Interviewer: The target is a DUF11 domain-containing protein from Balneolaceae: MKHLFFLTVLLLSSAAVVTAQDAAVSSELKAYLITVDENGNENATEVTEVEPGQTIEYRLTYQNNLPEGISDLTPILPIPLEMIYQEGSADPEVSKVSLTQNEQDFQEIPITREVTLQNGEVEEQVVPASEYRRLQWVIPSLQSGESITLSARAKVIEN

The starting design is a 68-residue minibinder: RRRISLEERDEIAQQFSLYLALASAKGGSKAIREQIKKLRKELKERAKKNPDKFGFMLRELEEEEEEQ

Structure prediction before any mutation:
Amino acid sequence: MKHLFFLTVLLLSSAAVVTAQDAAVSSELKAYLITVDENGNENATEVTEVEPGQTIEYRLTYQNNLPEGISDLTPILPIPLEMIYQEGSADPEVSKVSLTQNEQDFQEIPITREVTLQNGEVEEQVVPASEYRRLQWVIPSLQSGESITLSARAKVIEN
Amino acid sequence: RRRISLEERDEIAQQFSLYLALASAKGGSKAIREQIKKLRKELKERAKKNPDKFGFMLRELEEEEEEQ
């Protein structure tokens, strides 16, 4: 049995506050290491370094600094190549994702493709989350002065 | 086990994510269009300075310029 837990981040970074007066929309992307203590409680710690096997929650915040609303804001979160998206973890639910072979082509999940089996039969298989490269949300309206935070989890690849 | 630094990647991911979100938004004002142009320029400069890490952005950024 392995009891090894890695707490690799000692850096207490200041929150990045995007308050530039020329920015119409402010954004903040932060990464949190998710751990579970012996009581089953989750803890989130902001990190700047990660290790294989760790679960990372990205939190993406947008703020509308304009005096008018924005319609159909479409946040997109790229999944780092060293990580695999944790299915079902997005909050709010993702609208669409894109895949490695065509990162600009967003599709609703589940995504299927035809696969020719070794016996020559063709079947549709669900594309695994390990091939997801970008997550996409649609925010129908972001009013003046309003903020929204989006989150999703990914696991750092072991090998 | 290998440690992977997020600082530079997270900064670029933040800029790239914001660029993509704004490029698709509707109801944009002049201020949003100017922010898009500034982000595009900054992202292209970063991608050219470190193409091994960030060159993947160049194709998408250049395609947007051609569509305008």

Where does it sit?

Designer: Its first helix lies across target strands carrying Ser27, Tyr62 and Ile76. Its opening loop pairs with the target's backbone at Thr48 and Val50, and its third helix reaches target Gln104 and Arg134. All structures and outcomes here are computed, not measured.

Interviewer: Take R2I/I4R/Q14D/F16Y. Binder Ile4 rests on target Val50 and Glu82, binder Gln14 hydrogen-bonds to the target's backbone, and the other two make only glancing contact.

Designer: The variant is inferior by the score, so the start remains the incumbent, our best so far. Position 4 keeps its backbone bond to target Val50 but loses the packing, a possible cause among four changes.

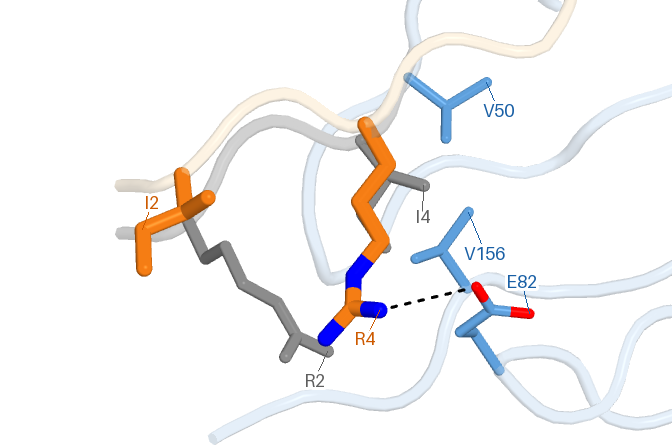
I4R/R2I near target Val50 and Glu82, with old side chains gray, new ones orange and target residues blue. The close-ups each come from a single predicted structure, whose polar contacts are dashed; the text goes by what most predictions agree on, which may be fewer bonds.

Interviewer: And R3Q/D10A/K26L/E60L? Binder Arg3 forms salt bridges with target Glu49 and Glu51, and binder Glu60 with target Arg134. Positions 10 and 26 meet target Tyr58 and Ser71, the former faintly.

Designer: Far less likely to bind, by the model. Those bridges vanish, along with hydrogen bonds to the target's backbone at Leu29, Val50 and Ser71. The losses probably add up.

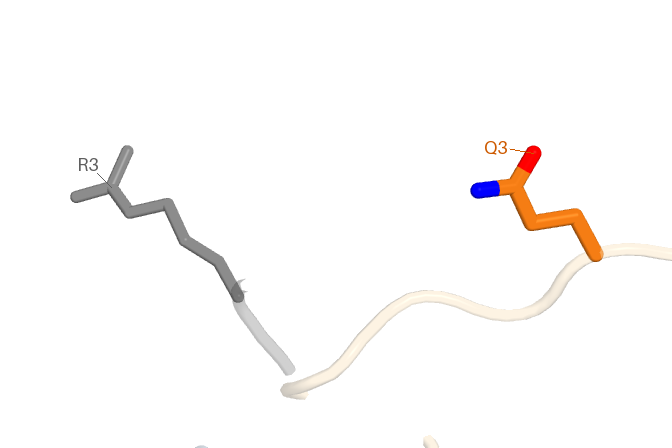
R3Q, with the old binder laid onto the new pose.

Interviewer: L22M changes a first-helix leucine lying against target Val25.

Designer: The score is level, and ties aren't kept. Methionine covers the same valine, so either greasy side chain seems adequate.

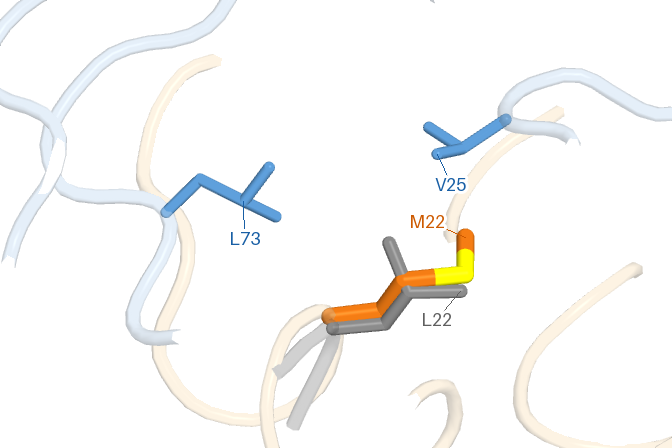
L22M beside target Val25 and Leu73.

Interviewer: What about S5A, where the loop serine grazes target Thr48 and Glu49?

Designer: Essentially unchanged. Alanine grazes them too, suggesting the hydroxyl contributes little.

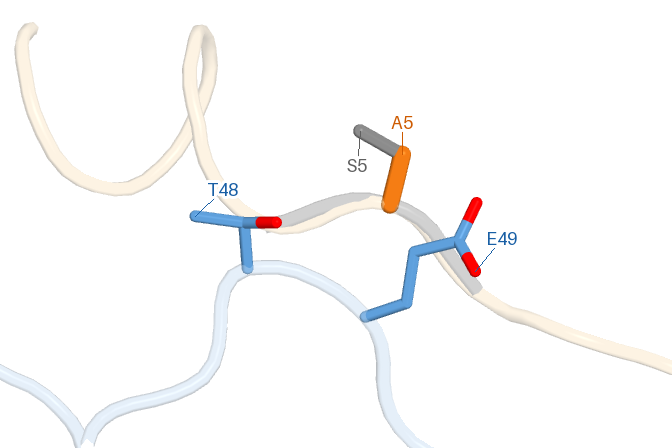
S5A near target Thr48 and Glu49.

Interviewer: K26L alone? This loop lysine shares a backbone hydrogen bond with target Ser71.

Designer: About as likely to bind, by the model. Packing against target Asp72 replaces that bond, perhaps an even trade.

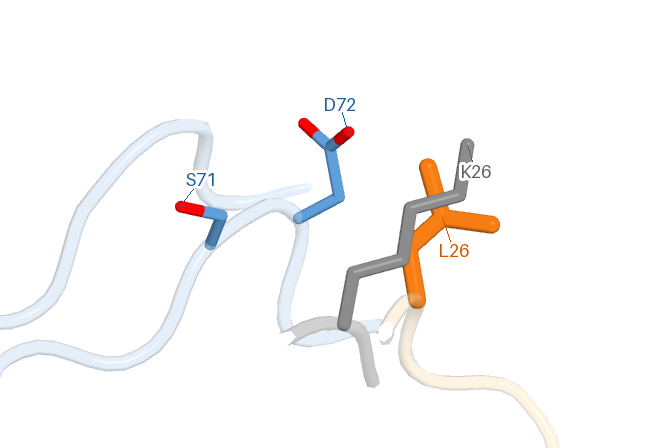
K26L with target Ser71 and Asp72.

Interviewer: R3Y replaces the arginine bridging target Glu49 and Glu51.

Designer: It ties by the score. Tyrosine lies against both glutamates, so packing can apparently substitute for charge here.

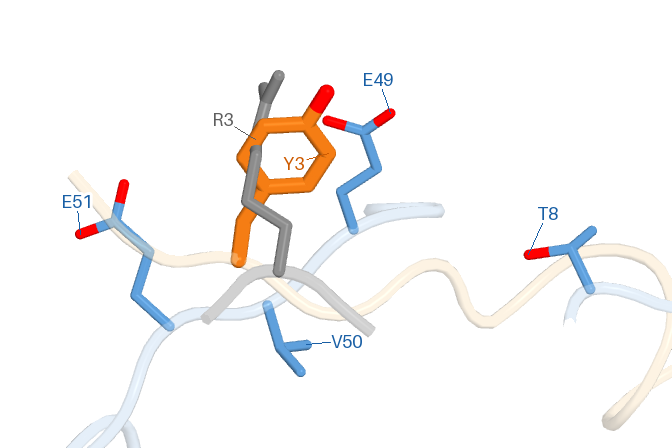
R3Y beside target Glu49 and Glu51.

Interviewer: And Q14D alone? The first-helix glutamine bonds to the backbone of target Ser27 and Leu29.

Designer: It is superior by the score and becomes the incumbent. Aspartate hydrogen-bonds to target Ser27 and keeps the packing, while binder Asp10 gains a bond to target Tyr58. The shorter side chain may let the helix settle better.

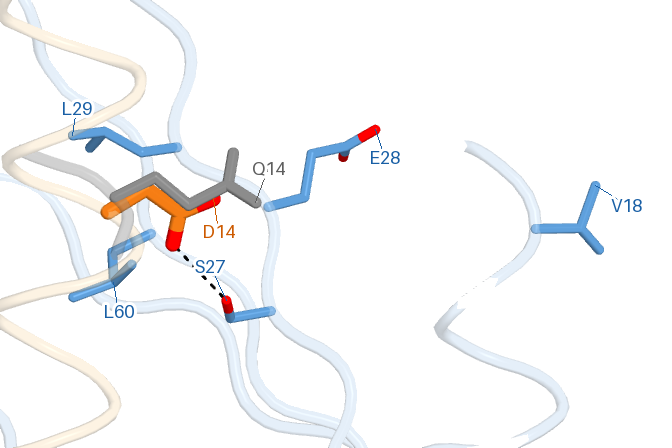
Q14D against target Ser27, Glu28 and Leu29.

Interviewer: From there, R3A trims the arginine paired with target Glu49 and Glu51.

Designer: Less likely to bind, by the model. Alanine hardly reaches either. Since tyrosine is tolerated, the position seems to need enough side chain to make contact.

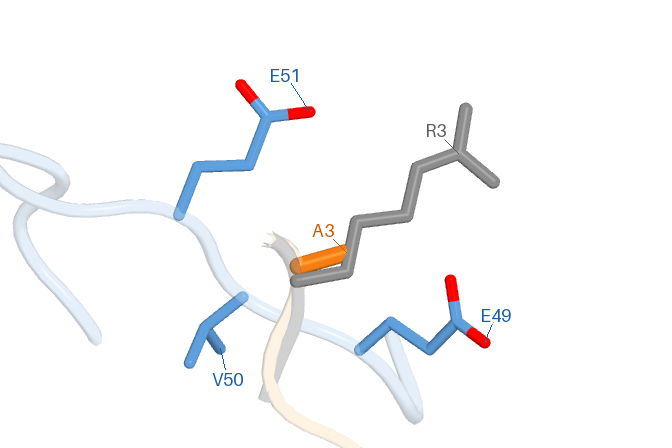
R3A near target Glu49, Val50 and Glu51.

Interviewer: R9F? That first-helix arginine touches target Pro80 and forms a salt bridge with target Glu82.

Designer: By the model, this is more likely to bind, and it carries forward. Phenylalanine gives up the bridge and covers target Pro78 and Pro80, whose nonpolar rings plausibly suit an aromatic face.

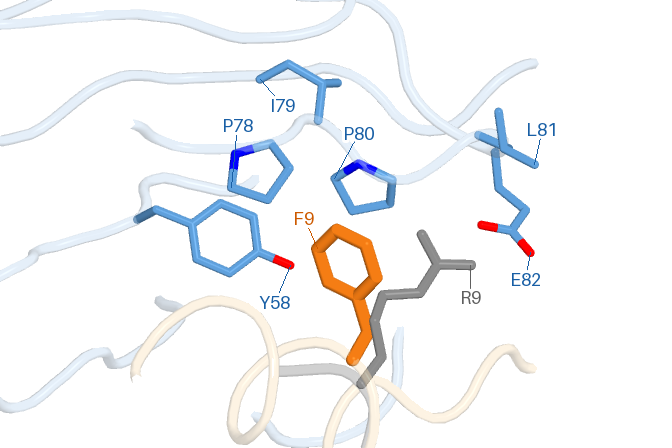
R9F with target Pro78, Pro80 and Glu82.

Interviewer: S17A removes a first-helix hydroxyl bonded to target Tyr62 and the backbone of target Ile76.

Designer: The score is comparable. Those bonds go, but binder Phe9 and Phe56 gain packing, which may compensate.

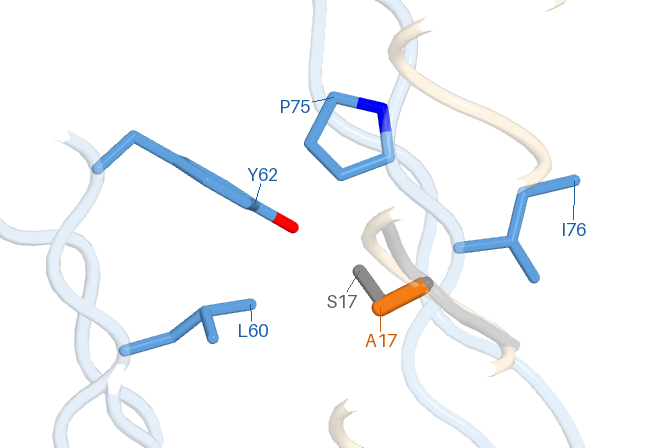
S17A near target Tyr62 and Ile76.

Interviewer: What of K53R, at a third-helix lysine with no lasting target contact?

Designer: No real change by the score. Arginine forms a salt bridge with target Glu82, perhaps too exposed to water to add much.

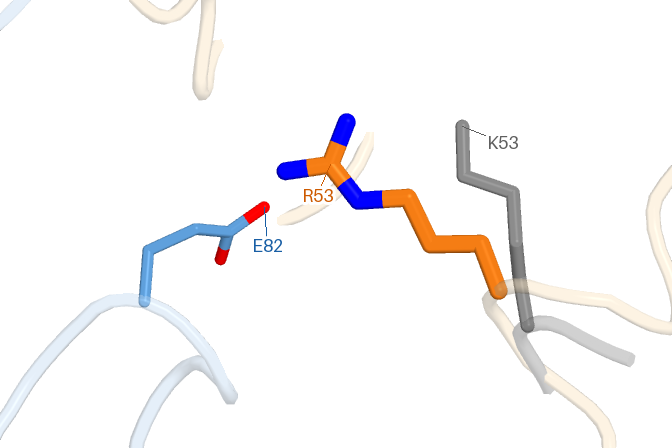
K53R and target Glu82.

Interviewer: E60H alters the third-helix glutamate that touches target Gln104 and pairs with target Arg134.

Designer: The model rates them alike. Histidine loses the bridge but hydrogen-bonds to target Gln104, possibly balancing the loss.

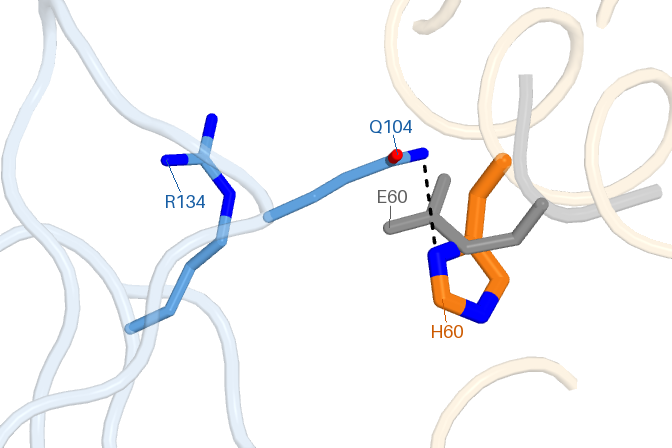
E60H with target Gln104 and Arg134.

Interviewer: K38E reverses a second-helix charge that just brushes target Gln21.

Designer: Equivalent by the score. Glutamate finds no stable partner, consistent with a peripheral position.

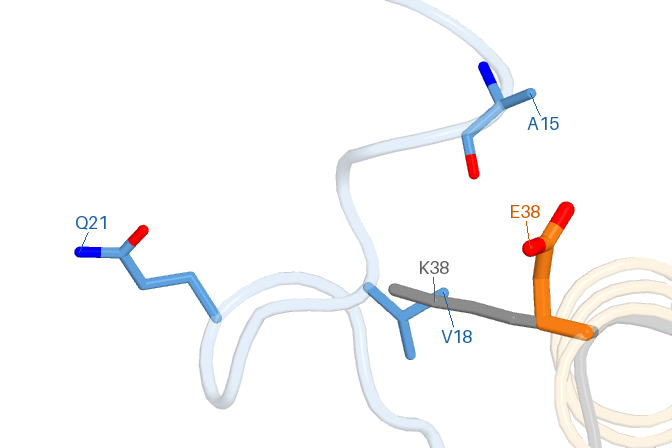
K38E near target Val18 and Gln21.

Interviewer: Consider F9Y/A13G/L18I/E60N. Binder Phe9 and Ala13 sit on target Pro78, position 18 on target Val25, Ser27 and Tyr62, and position 60 pairs with target Arg134.

Designer: Far inferior by the score. Tyrosine and isoleucine keep their packing, but glycine loses it and asparagine reduces the bridge to a hydrogen bond. Binder Asp10 also leaves target Tyr58. Glycine may loosen the helix, though its effect isn't isolated.

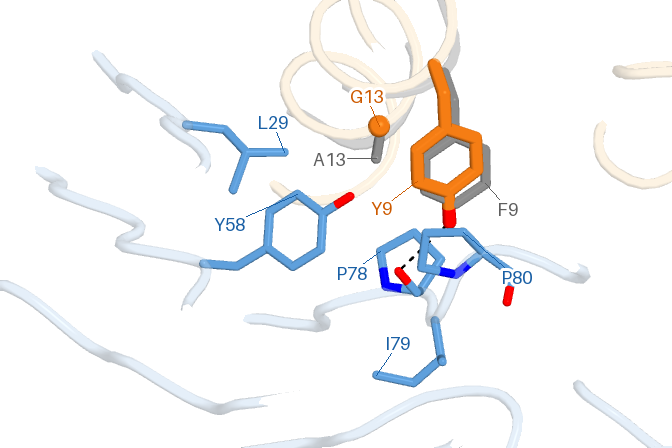
F9Y/A13G beside target Tyr58, Pro78 and Pro80.

Interviewer: How about R2F/S5N/L20E/F56W? In order, the old residues touch target Pro52, graze target Glu49, rest on target Ile76 and make a backbone hydrogen bond to target Arg134.

Designer: Superior by the score, so all four join the incumbent. Binder Asn5 now lies against target Glu49 and binder Trp56 against target Arg134. Position 20 keeps its contact, while position 2 loosens. Tryptophan's broad ring may suit arginine, but no single mutation can take the credit.

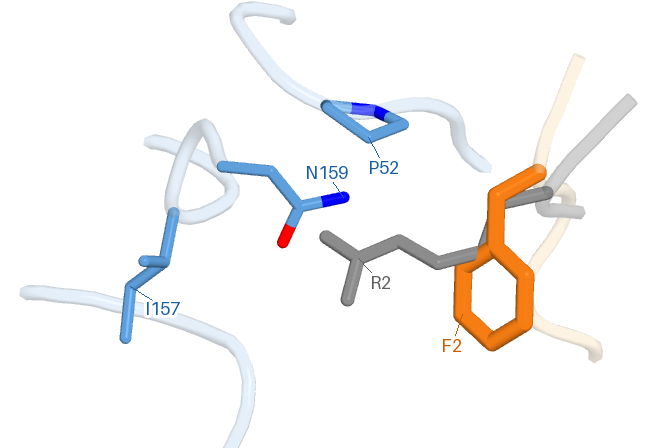
R2F near target Pro52 and Ile157.

Interviewer: Then F9G/L18K/K26L/A31V. Binder Phe9 covers target Pro78 through Pro80, and binder Leu18 target Val25. Position 26 bonds to target Ser71, and position 31 skims target Ala24 and Leu66.

Designer: The model makes it far less likely to bind. Glycine abandons the prolines and lysine leaves target Val25. Those nonpolar losses probably outweigh new packing at positions 26 and 31.

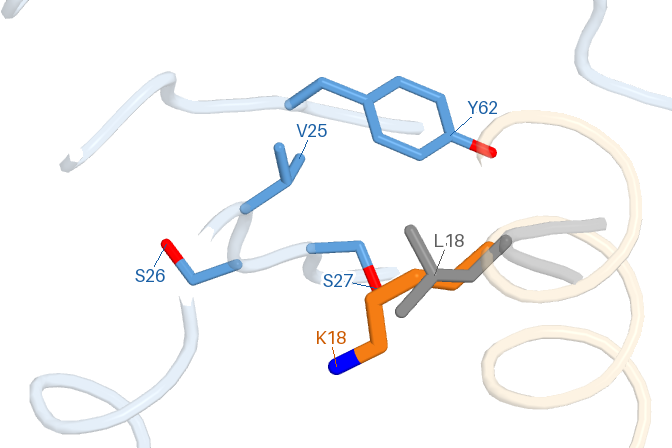
L18K with target Val25, Ser27 and Tyr62.

Interviewer: A31K lengthens that second-helix alanine skimming target Ala24 and Leu66.

Designer: A draw by the score. Lysine reaches target Leu66 while binder Arg1 loses its bridge to target Glu51, so the effects may cancel.

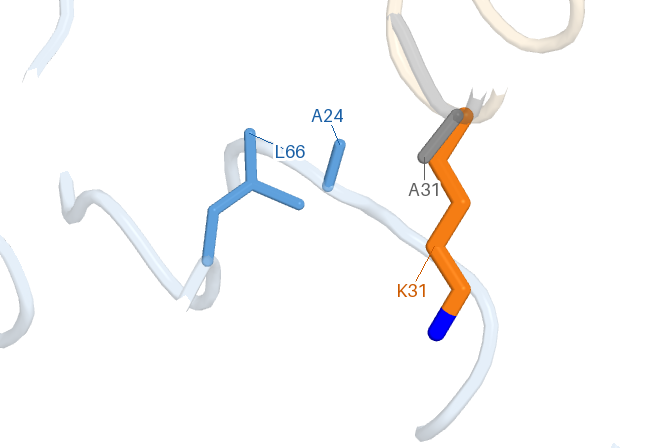
A31K beside target Ala24 and Leu66.

Interviewer: D10F/F16R/L22I/E63P? Binder Asp10 bonds to target Tyr58, and binder Phe16 covers target Ile76 and Pro78. Position 22 touches target Val25, and position 63 grazes target Gln104.

Designer: It is inferior by the score. Position 10 trades its bond for wider packing, and binder Arg16 approaches target Arg134. Charge repulsion could contribute, as could proline disturbing the third helix.

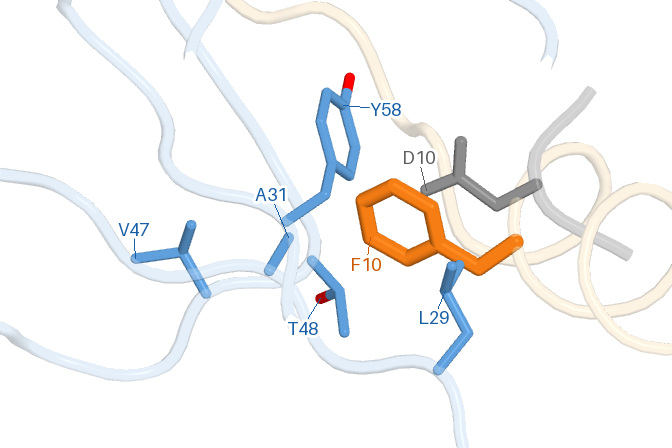
D10F near target Leu29, Ala31 and Tyr58.

Interviewer: And F9K/F16I/L18E/A21V? Both binder phenylalanines touch target Pro78, the leucine meets target Val25 and Tyr62, and the alanine target Leu73 and Pro75.

Designer: Much less likely to bind, by the model. Lysine pairs with target Glu82 and valine adds contact with target Tyr62, but positions 9, 16 and 18 lose most of their packing. Stripping that hydrophobic face is the likely cost.

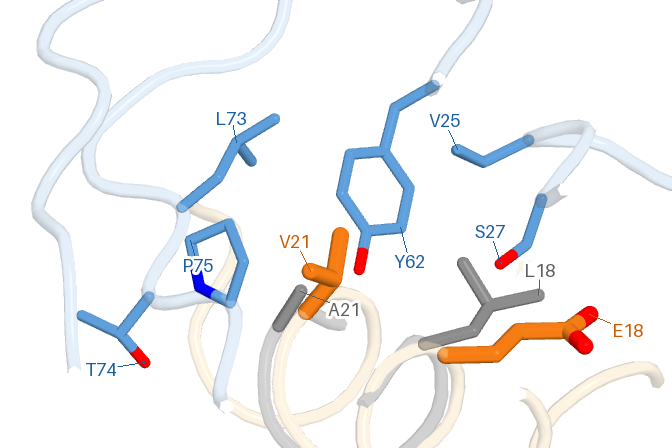
A21V/L18E among target Val25, Tyr62, Leu73 and Pro75.

Interviewer: Which design is best overall?

Designer: The one carrying R2F/S5N/R9F/Q14D/L20E/F56W, far superior to the start by the score, with a confidently predicted interface: RFRINLEEFDEIADQFSLYEALASAKGGSKAIREQIKKLRKELKERAKKNPDKFGWMLRELEEEEEEQ

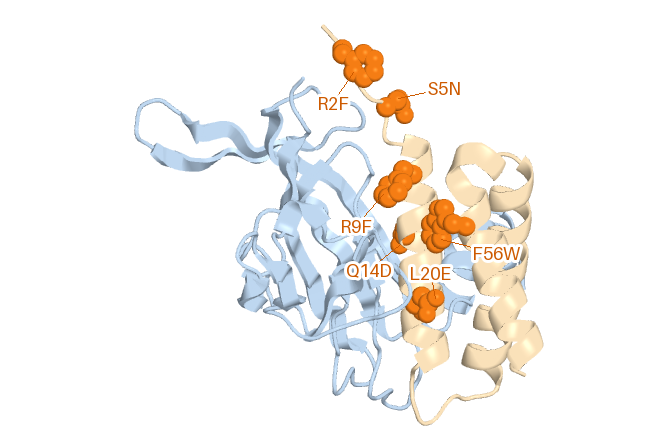
The final complex, with the target pale blue, the binder pale orange and mutated side chains as orange spheres.

Interviewer: So what does this target want?

Designer: The predictions favor a first helix with a hydrophobic face: phenylalanine at 9 over the target's prolines and, judging from combined mutations only, binder Ala13, Phe16 and Leu18. Beside that face, they favor aspartate at 14 bonding to target Ser27, accompanied by binder Asp10 on target Tyr58. The opening loop does best with its backbone pairing intact and a large residue, arginine or tyrosine, at 3. Tryptophan at 56 may help against target Arg134.

They disfavor variants that put glycine in the first helix, a charge at 18 or arginine at 16, though each of those comes with other mutations. An extra salt bridge alone brings no predicted gain, and at position 9 aromatic packing is preferred to one.